Mutating a nanobody against an acyl carrier protein

The target is an acyl carrier protein from Pseudomonadota: MQDPTIPERNDTRLESWLIDKVAAYVRQPRDAILPDRPLTEYGLDSVYALTLIGDIEDHLGLRLEPTVIWDFPTVSALSAELIRVQRETAPQA

The starting binder is a nanobody of 119 residues: QVQLVESGGGLVQAGGSLRLSCTASGRTSSIKIIAWFRQAPGKEREFLATVNWSNGRTYYMDSVKGRFTISRDKGKNTVYLQMDSLKPEDTAVYYCTAAALLGGLIPYWGQGTQVTVSS

The predicted pose of the binder on its target:
């Protein structure tokens, strides 16, 4: 178990957390939320996106622009962008 | 269920100010965010600003940043949109919306309030 900056499984934990949030928002089982499917295909409009951003900020301790969901509109793309943002804002060792 | 009522719209001269109010009632403890949108005739609804209910963080779109301010009065279940330096292009119906977690995330919308900015 060795990761000097970010755990190797961080992508899968964040992705899983996002899947759970989307599933809860749309009242679907988590296996209905596909990581590569655009979030708009679940009926998530801008109000849902704004709400999700707030939950992400609370979860990760980040400050995000509301446009990030529109620029990275799948669970997988959003997860990857959030990991990138965490690395940019984390204190350097 | 959540009900939202907007007020404070009207006619104002360019350069003037208005303050819109959005009062929530019903199951307000389930609200996650409140946001302001507007819709000008023939255009799609445009997101303007939002406040996160749990932590009070606010966001603004660039088109209104510096001119519009969203704020919350926790005791009155009310959100305000202070609009300063108004321009004719701000003319629109202004809507508040709330997302509430009630077994799923459910958006609620007010009926809208008209803002008209004359030159």
């Amino acid at each position: 178990m060795q990761d000097p900056t970010i755990p190797e499984r961080n992508d899968t934990r964040l992705e899983s957390w996002l899947i759970d949030k989307v599933a809860a928002y749309v009242r679907q089982p988590r296996d209905a939320i596909l990581p590569d499917r655009p979030l708009t295909e679940y009926g998530l409009d801008s109000v849902y996106a704004l709400t999700l951003i707030g939950d992400i900020e609370d979860h990760l301790g980040l400050r995000l622009e509301p446009t990030v969901i529109w620029d990275f509109p799948t669970v997988s793309a959003l997860s990857a962008e959030l990991i990138r943002v965490q690395r940019e804002t984390a204190p350097q060792a | 269920q959540v009900q939202l009522v907007e007020s404070g719209g009207g006619l104002v001269q360019a350069g003037g100010s208005l303050r819109l109010s959005c009062t929530a009632s019903g199951r307000t403890s389930s609200i996650k965010i409140i946001a302001w949108f507007r819709q000008a005739p023939g255009k799609e609804r445009e997101f303007l600003a939002t406040v996160n209910w749990s932590n009070g963080r606010t966001y603004y779109m660039d088109s209104v940043k510096g001119r519009f301010t969203i704020s919350r009065d926790k005791g009155k279940n009310t959100v305000y949109l202070q609009m300063d330096s108004l321009k004719p292009e701000d003319t629109a119906v202004y809507y508040c919306t709330a997302a509430a977690l009630l077994g799923g995330l459910i958006p609620y919308w007010g009926q809208g309030t008209q803002v008209t900015v004359s030159s």

The site is mostly helical. On the target, Tyr25, Val47, Tyr48, Leu50 and Thr51 form a largely nonpolar patch, with Arg27 at one edge. Alongside run the acidic Asp55, Glu57 and Asp58, followed by Arg63 and Pro66. The binder's CDR3 loop faces the tyrosines, and CDR2 faces Glu57 and Asp58.

Numbering is sequential along each chain and follows no antibody scheme. All structures here are modeled, so every effect on binding is a prediction, not a measurement. Each variant is compared with the parent sequence, meaning the best design up to that point.

Variant 1. Glutamine goes in place of Pro107, a CDR3 residue resting on the target's Val47 and Tyr48. The interface is predicted to bind about as before. Glutamine covers the same residues, so the proline ring seems dispensable. The parent sequence stays.

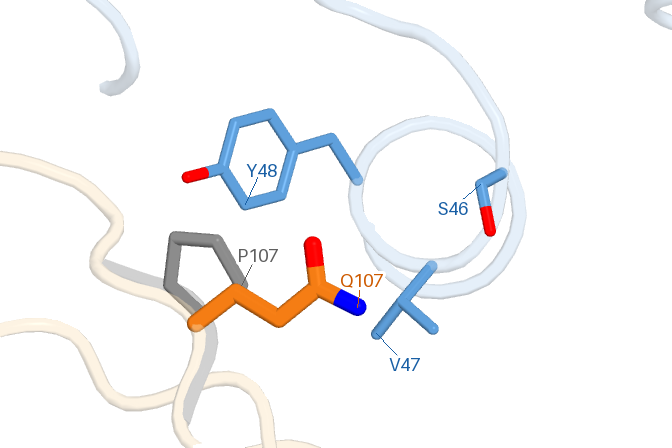
Glutamine in place of Pro107 near the target's Val47 and Tyr48, with the old side chain gray, the new one orange and target residues blue. The close-ups each come from a single predicted structure, whose polar contacts are dashed; the discussion ignores those that don't recur across predictions.

Variant 2. Aspartate replaces Asn52, which grazes the target's Gly54 and Asp58, and alanine replaces Gly104, which brushes Ala24, Tyr25 and Arg27. Glutamine again replaces Pro107, over Val47 and Tyr48. Carrying these, the binder is predicted to be weaker than its parent. Gln107 gains a backbone hydrogen bond to Tyr48, but the binder's Gly103 loses its own to Arg27. Glutamine alone was neutral, so suspicion falls on Ala104 or on the new negative charge near the target's acids.

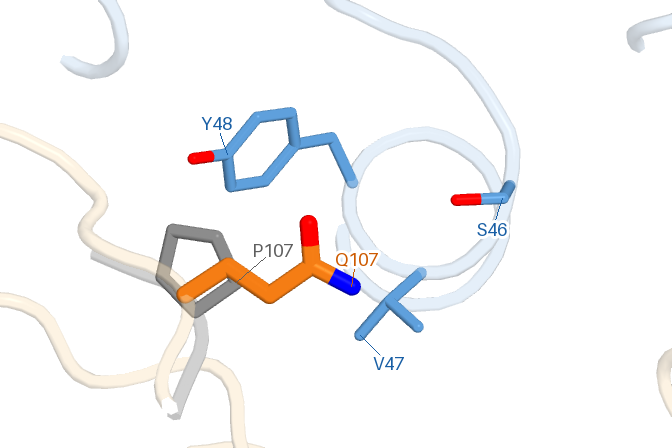
Glutamine in place of Pro107, beside the target's Ser46, Val47 and Tyr48.

Variant 3. Lysine replaces Ile33, which lies on the target's Leu50 and Thr51, and alanine replaces Thr58, at the fringe of Arg63. Leucine replaces Gly103, whose backbone bonds to Arg27, and glycine replaces Leu105, which nestles against Tyr25, Tyr48 and Thr51. These mutations leave a far weaker predicted binder, with no reliable placement on the target. Stripping away the leucine at 105 is a plausible cause, though the other changes may contribute.

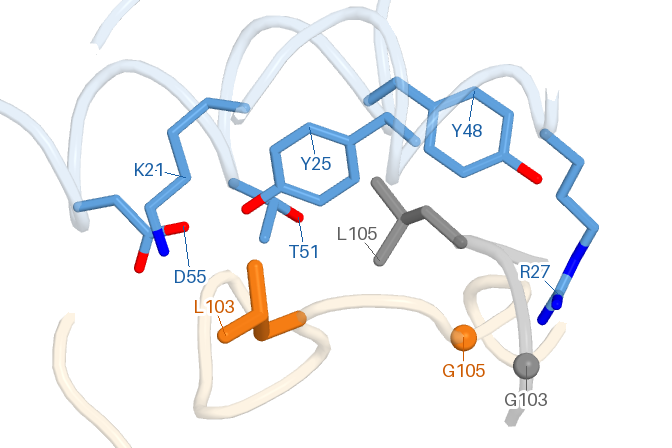
Glycine in place of Leu105 and leucine in place of Gly103, with the target's Tyr25, Arg27, Tyr48 and Thr51.

Variant 4. Arginine replaces Ser54, which hardly reaches the target's Asp58, and valine replaces Ala99, just short of Val47 and Thr51. Glutamine replaces Pro107, on Val47 and Tyr48. The modeled interface binds better, and this becomes the parent sequence. Arg54 forms a salt bridge with Asp58, Val99 fits against Val47, Tyr48 and Thr51, and Gln107 stays on Tyr48. Pairing a charge and filling a nonpolar gap could both help, but this variant cannot separate them.

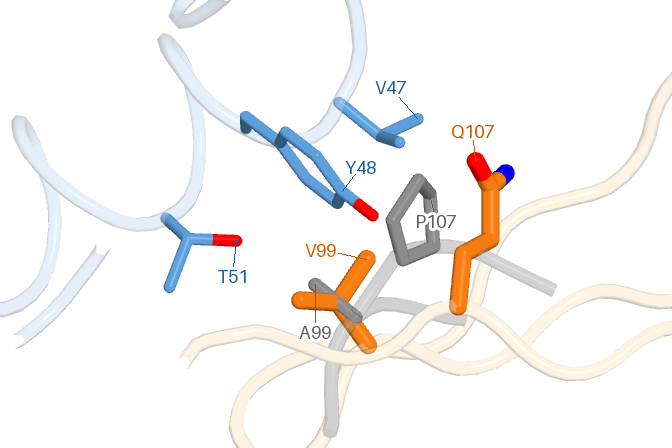
Valine in place of Ala99 and glutamine in place of Pro107, by the target's Val47, Tyr48 and Thr51.

Variant 5. Serine replaces both Ile33, now on the target's Val47, and Gly104, near Tyr25 and Arg27. Aspartate replaces Asn55, which hydrogen-bonds to Asp58, and histidine replaces Arg57, which forms a salt bridge with Glu57. With these, the binder is expected to be much weaker, and the model cannot settle on a complex. CDR2 becomes more negative while facing acidic residues, so repulsion is a reasonable guess.

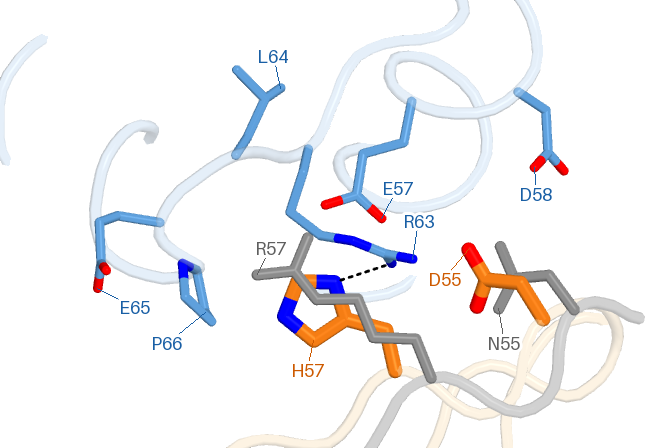
Histidine in place of Arg57 and aspartate in place of Asn55, opposite the target's Glu57, Asp58 and Arg63.

Variant 6. Tryptophan goes in place of the binder's Arg57, which pairs with the target's Glu57 but also sits near the like-charged Arg63. The swap leaves predicted binding about equal, and the parent is kept. The ring lies against Glu57, Leu62 and Arg63. Added packing and relief from repulsion may offset the lost salt bridge.

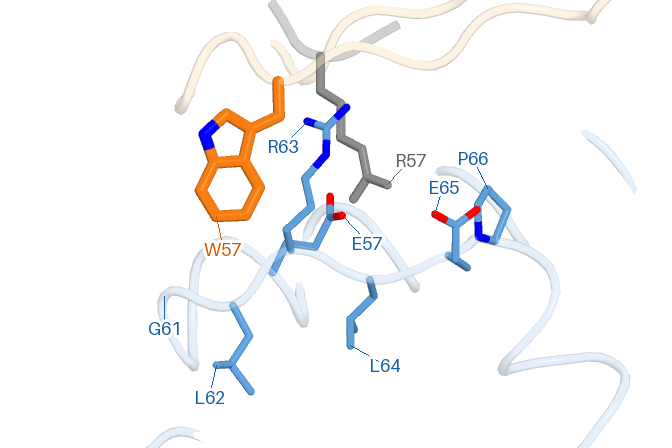
Tryptophan in place of Arg57, with the target's Glu57, Leu62 and Arg63.

Variant 7. Leucine goes in place of Asn55, the CDR2 residue hydrogen-bonded to the target's Asp58. For this variant, the interface is predicted to bind better, and Leu55 joins the parent sequence. The hydrogen bond is gone, and leucine leans on both Glu57 and Asp58. Even acidic side chains have carbon stems, and covering them may be worth more than a hydrogen bond that water could supply.

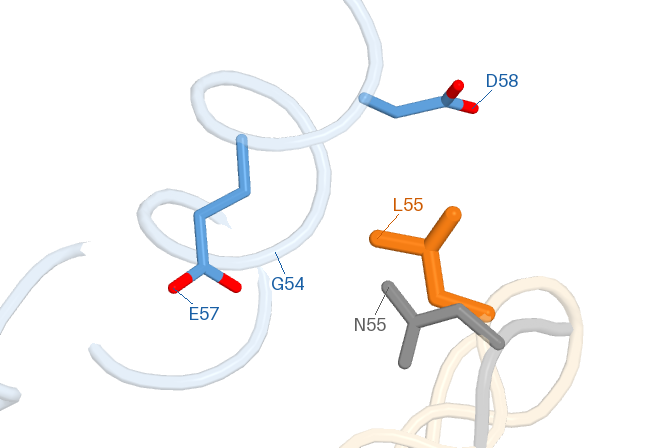
Leucine in place of Asn55, next to the target's Gly54, Glu57 and Asp58.

Variant 8. Leucine goes in place of Gly104, which only skims the target's Ala24, Tyr25 and Arg27. Carrying it, the binder is predicted to be far weaker than the parent. Leu104 reaches Arg27, but its neighbor Leu105 loses the backbone-to-backbone hydrogen bond with Tyr25, and the binder's Leu55 slips off Asp58. This particular side chain, with its branched end, may fit only by displacing the loop.

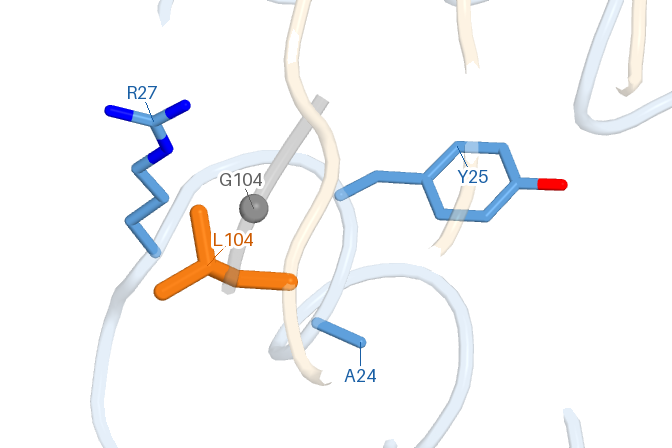
Leucine in place of Gly104, near the target's Ala24, Tyr25 and Arg27.

Variant 9. Serine replaces Ala35 and glutamate replaces Thr50, which lightly touch the target's Val47 and Leu50, respectively. Lysines replace Arg57, paired with Glu57, and Tyr59, which rests on Pro66. The set leaves a much weaker binder in the prediction, with no dependable binding geometry. Putting charges against nonpolar Leu50 and Pro66 may be costly, but no single mutation can be blamed.

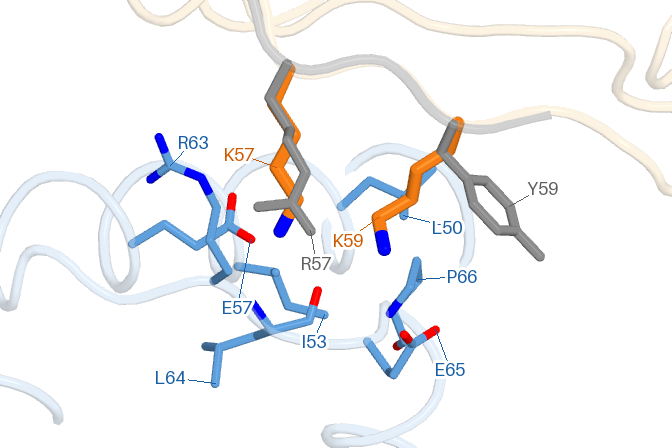
Lysines in place of Arg57 and Tyr59, laid onto the parent's pose near the target's Glu57, Arg63 and Pro66.

Variant 10. In CDR2, proline replaces Asn52, close to the target's Gly54, and leucine replaces Tyr59, on Pro66. In CDR3, asparagine replaces Leu101, on Tyr25, and tyrosine replaces Leu105, against Tyr25, Tyr48 and Thr51. The interface is computed to bind far worse, and its arrangement is uncertain. Both leucines covering Tyr25 change at once, and proline may distort CDR2, so several explanations remain open.

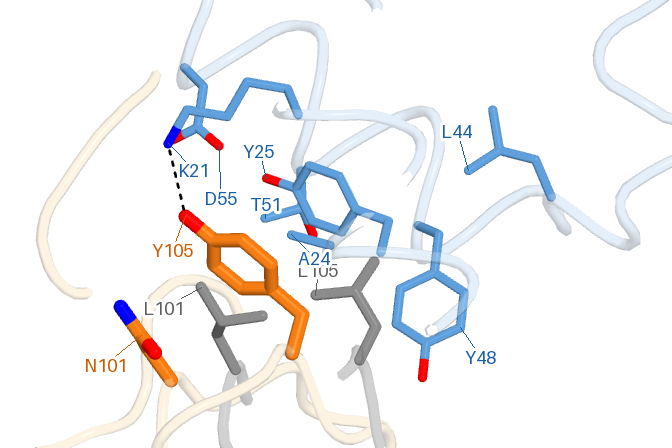
Tyrosine in place of Leu105 and asparagine in place of Leu101, with the target's Tyr25, Tyr48 and Thr51.

Variant 11. Isoleucine goes in place of Leu102, a CDR3 residue with no consistent target contact. With it, the binder is predicted to be about as strong as the parent, which stays. Isoleucine finds no steady partner either, so there is probably little for this conservative swap to change.

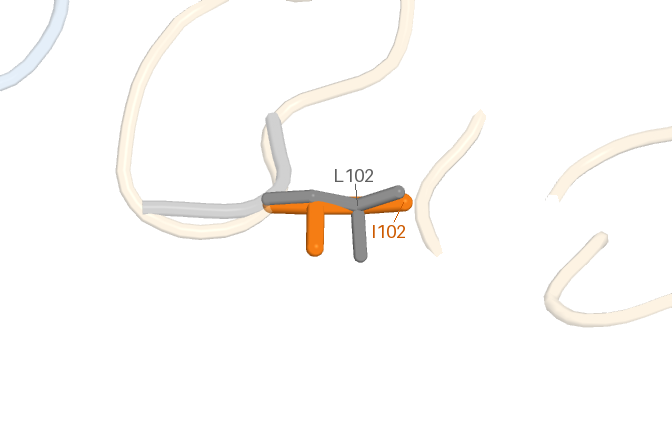
Isoleucine in place of Leu102, with no target residue near enough to draw.

Variant 12. Arginine goes in place of Gly103, whose backbone hydrogen-bonds to the target's Arg27. This leaves an about equally good binder in the model, and it is not carried forward. Side-chain packing against Arg27 takes over from the hydrogen bond. The like charges seem tolerated, perhaps because water can reach this edge of the site.

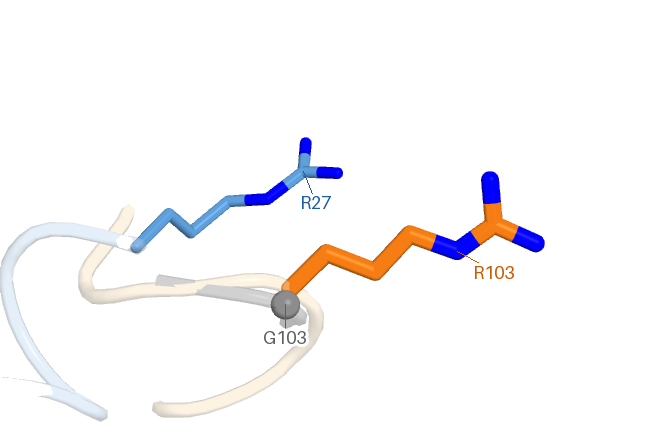
Arginine in place of Gly103, beside the target's Arg27.

Variant 13. Alanine returns in place of Val99, which sits against the target's Val47, Tyr48 and Thr51. The interface is predicted to bind worse. Alanine scarcely reaches Val47 and Thr51 and loses Tyr48. This reversal isolates one mutation from variant 4 and suggests that valine helps by filling the space over the nonpolar patch.

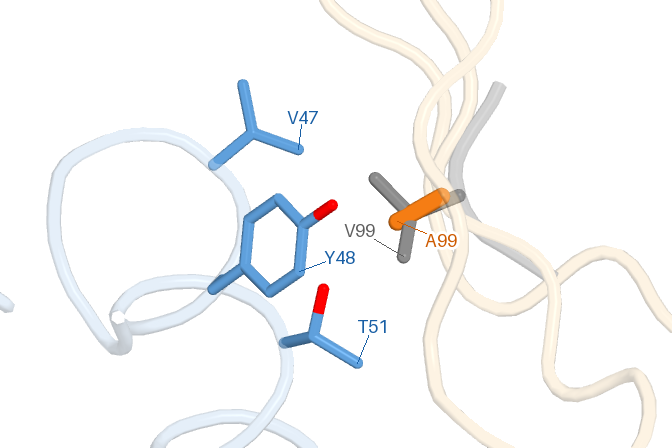
Alanine in place of Val99, facing the target's Val47, Tyr48 and Thr51.

Variant 14. Asparagine goes in place of Leu105, which contacts the target's Tyr25, Tyr48 and Thr51 and bonds to the Tyr25 backbone. Carrying it, the binder is expected to be far weaker than the parent. Asn105 makes hydrogen bonds to Tyr25 and Tyr48, but the backbone pairing and the packing on Tyr48 and Thr51 disappear. The residues are similar in size, so this spot appears to need leucine's nonpolar surface and fit.

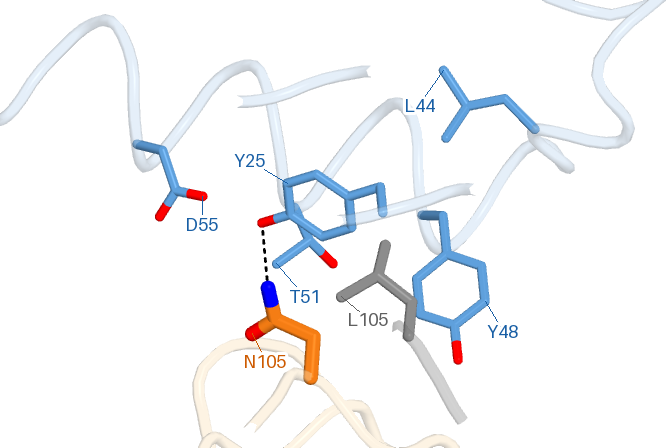
Asparagine in place of Leu105, among the target's Tyr25, Tyr48 and Thr51.

Variant 15. Glutamate replaces Ile33, on the target's Val47, and asparagine replaces Arg57, between Glu57 and Arg63. Methionine replaces Gly104, near Tyr25 and Arg27, and valine replaces Ile106, which grazes Tyr48. Together they leave a stronger predicted binder, the new parent sequence. Asn57 hydrogen-bonds to Glu57 and rests on Arg63 without a charge clash. Met104 lies on Val26 and Arg27 while Leu105 keeps its backbone bond, so a flexible, unbranched chain may fit where leucine struggled. Glu33 and Val106 keep the old contacts, and the gain cannot be assigned to one mutation.

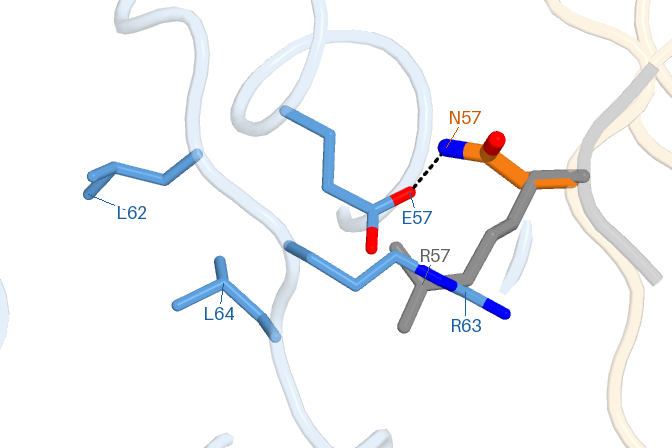
Asparagine in place of Arg57, with the target's Glu57, Leu62 and Arg63.

Variant 16. Threonine replaces Glu33, on the target's Val47, and alanine replaces Thr50, now against Leu50. Aspartates replace Asn52, near Gly54, and Tyr59, on Pro66. The modeled interface binds far worse. Thr33 adds a hydrogen bond to Thr51, but Asp52 sits near the like-charged Glu57, Asp59 loses Pro66, and the binder's Ala50 and Phe47 ease away from Leu50. Repulsion and lost packing probably both contribute.

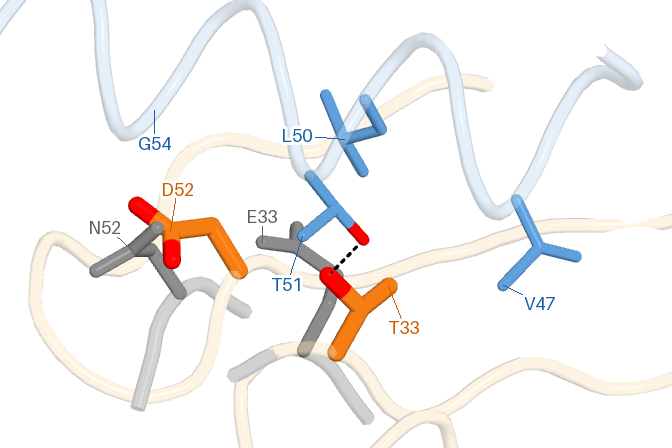
Threonine in place of Glu33 and aspartate in place of Asn52, near the target's Val47, Leu50, Thr51 and Gly54.

The best design is variant 15, predicted to bind far better than the start through a confidently modeled interface. It carries Glu33, Arg54, Leu55, Asn57, Val99, Met104, Val106 and Gln107.

Its sequence is: QVQLVESGGGLVQAGGSLRLSCTASGRTSSIKEIAWFRQAPGKEREFLATVNWRLGNTYYMDSVKGRFTISRDKGKNTVYLQMDSLKPEDTAVYYCTAVALLGMLVQYWGQGTQVTVSS

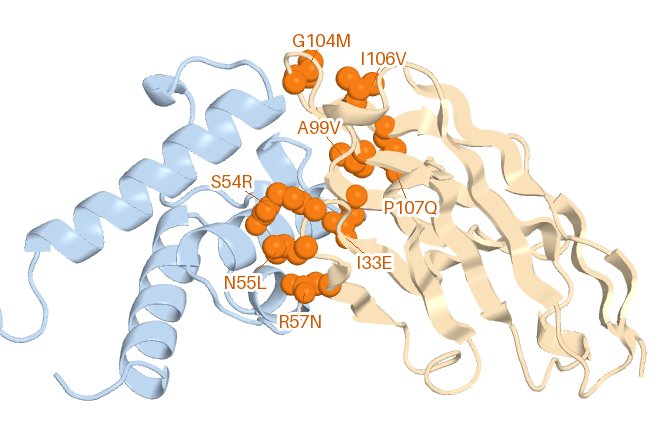
The whole final complex, with the target pale blue, the binder pale orange and side chains that differ from the start as orange spheres.

What does this target want? The predictions favor nonpolar cover for its Tyr25, Val47, Tyr48 and Thr51. The clearest evidence is for the binder's Leu105, with its backbone bond to Tyr25, and for valine over alanine at 99. Framework residues Phe37 and Phe47 extend that cover across Val47 and Leu50.

Along the target's acidic stretch, the favored design pairs Lys32 with Asp55 and Arg54 with Asp58, though neither salt bridge was tested alone. Leucine is preferred to asparagine at binder position 55. Position 57 need not be charged, and 102, 103 and 107 also tolerate the substitutions tried singly.

The predictions argue against asparagine at 105 and leucine at 104, although methionine at 104 is accommodated. They also suggest keeping new acids out of CDR2 and leaving Tyr59 on the target's Pro66, with the caution that both lessons come from variants with several mutations.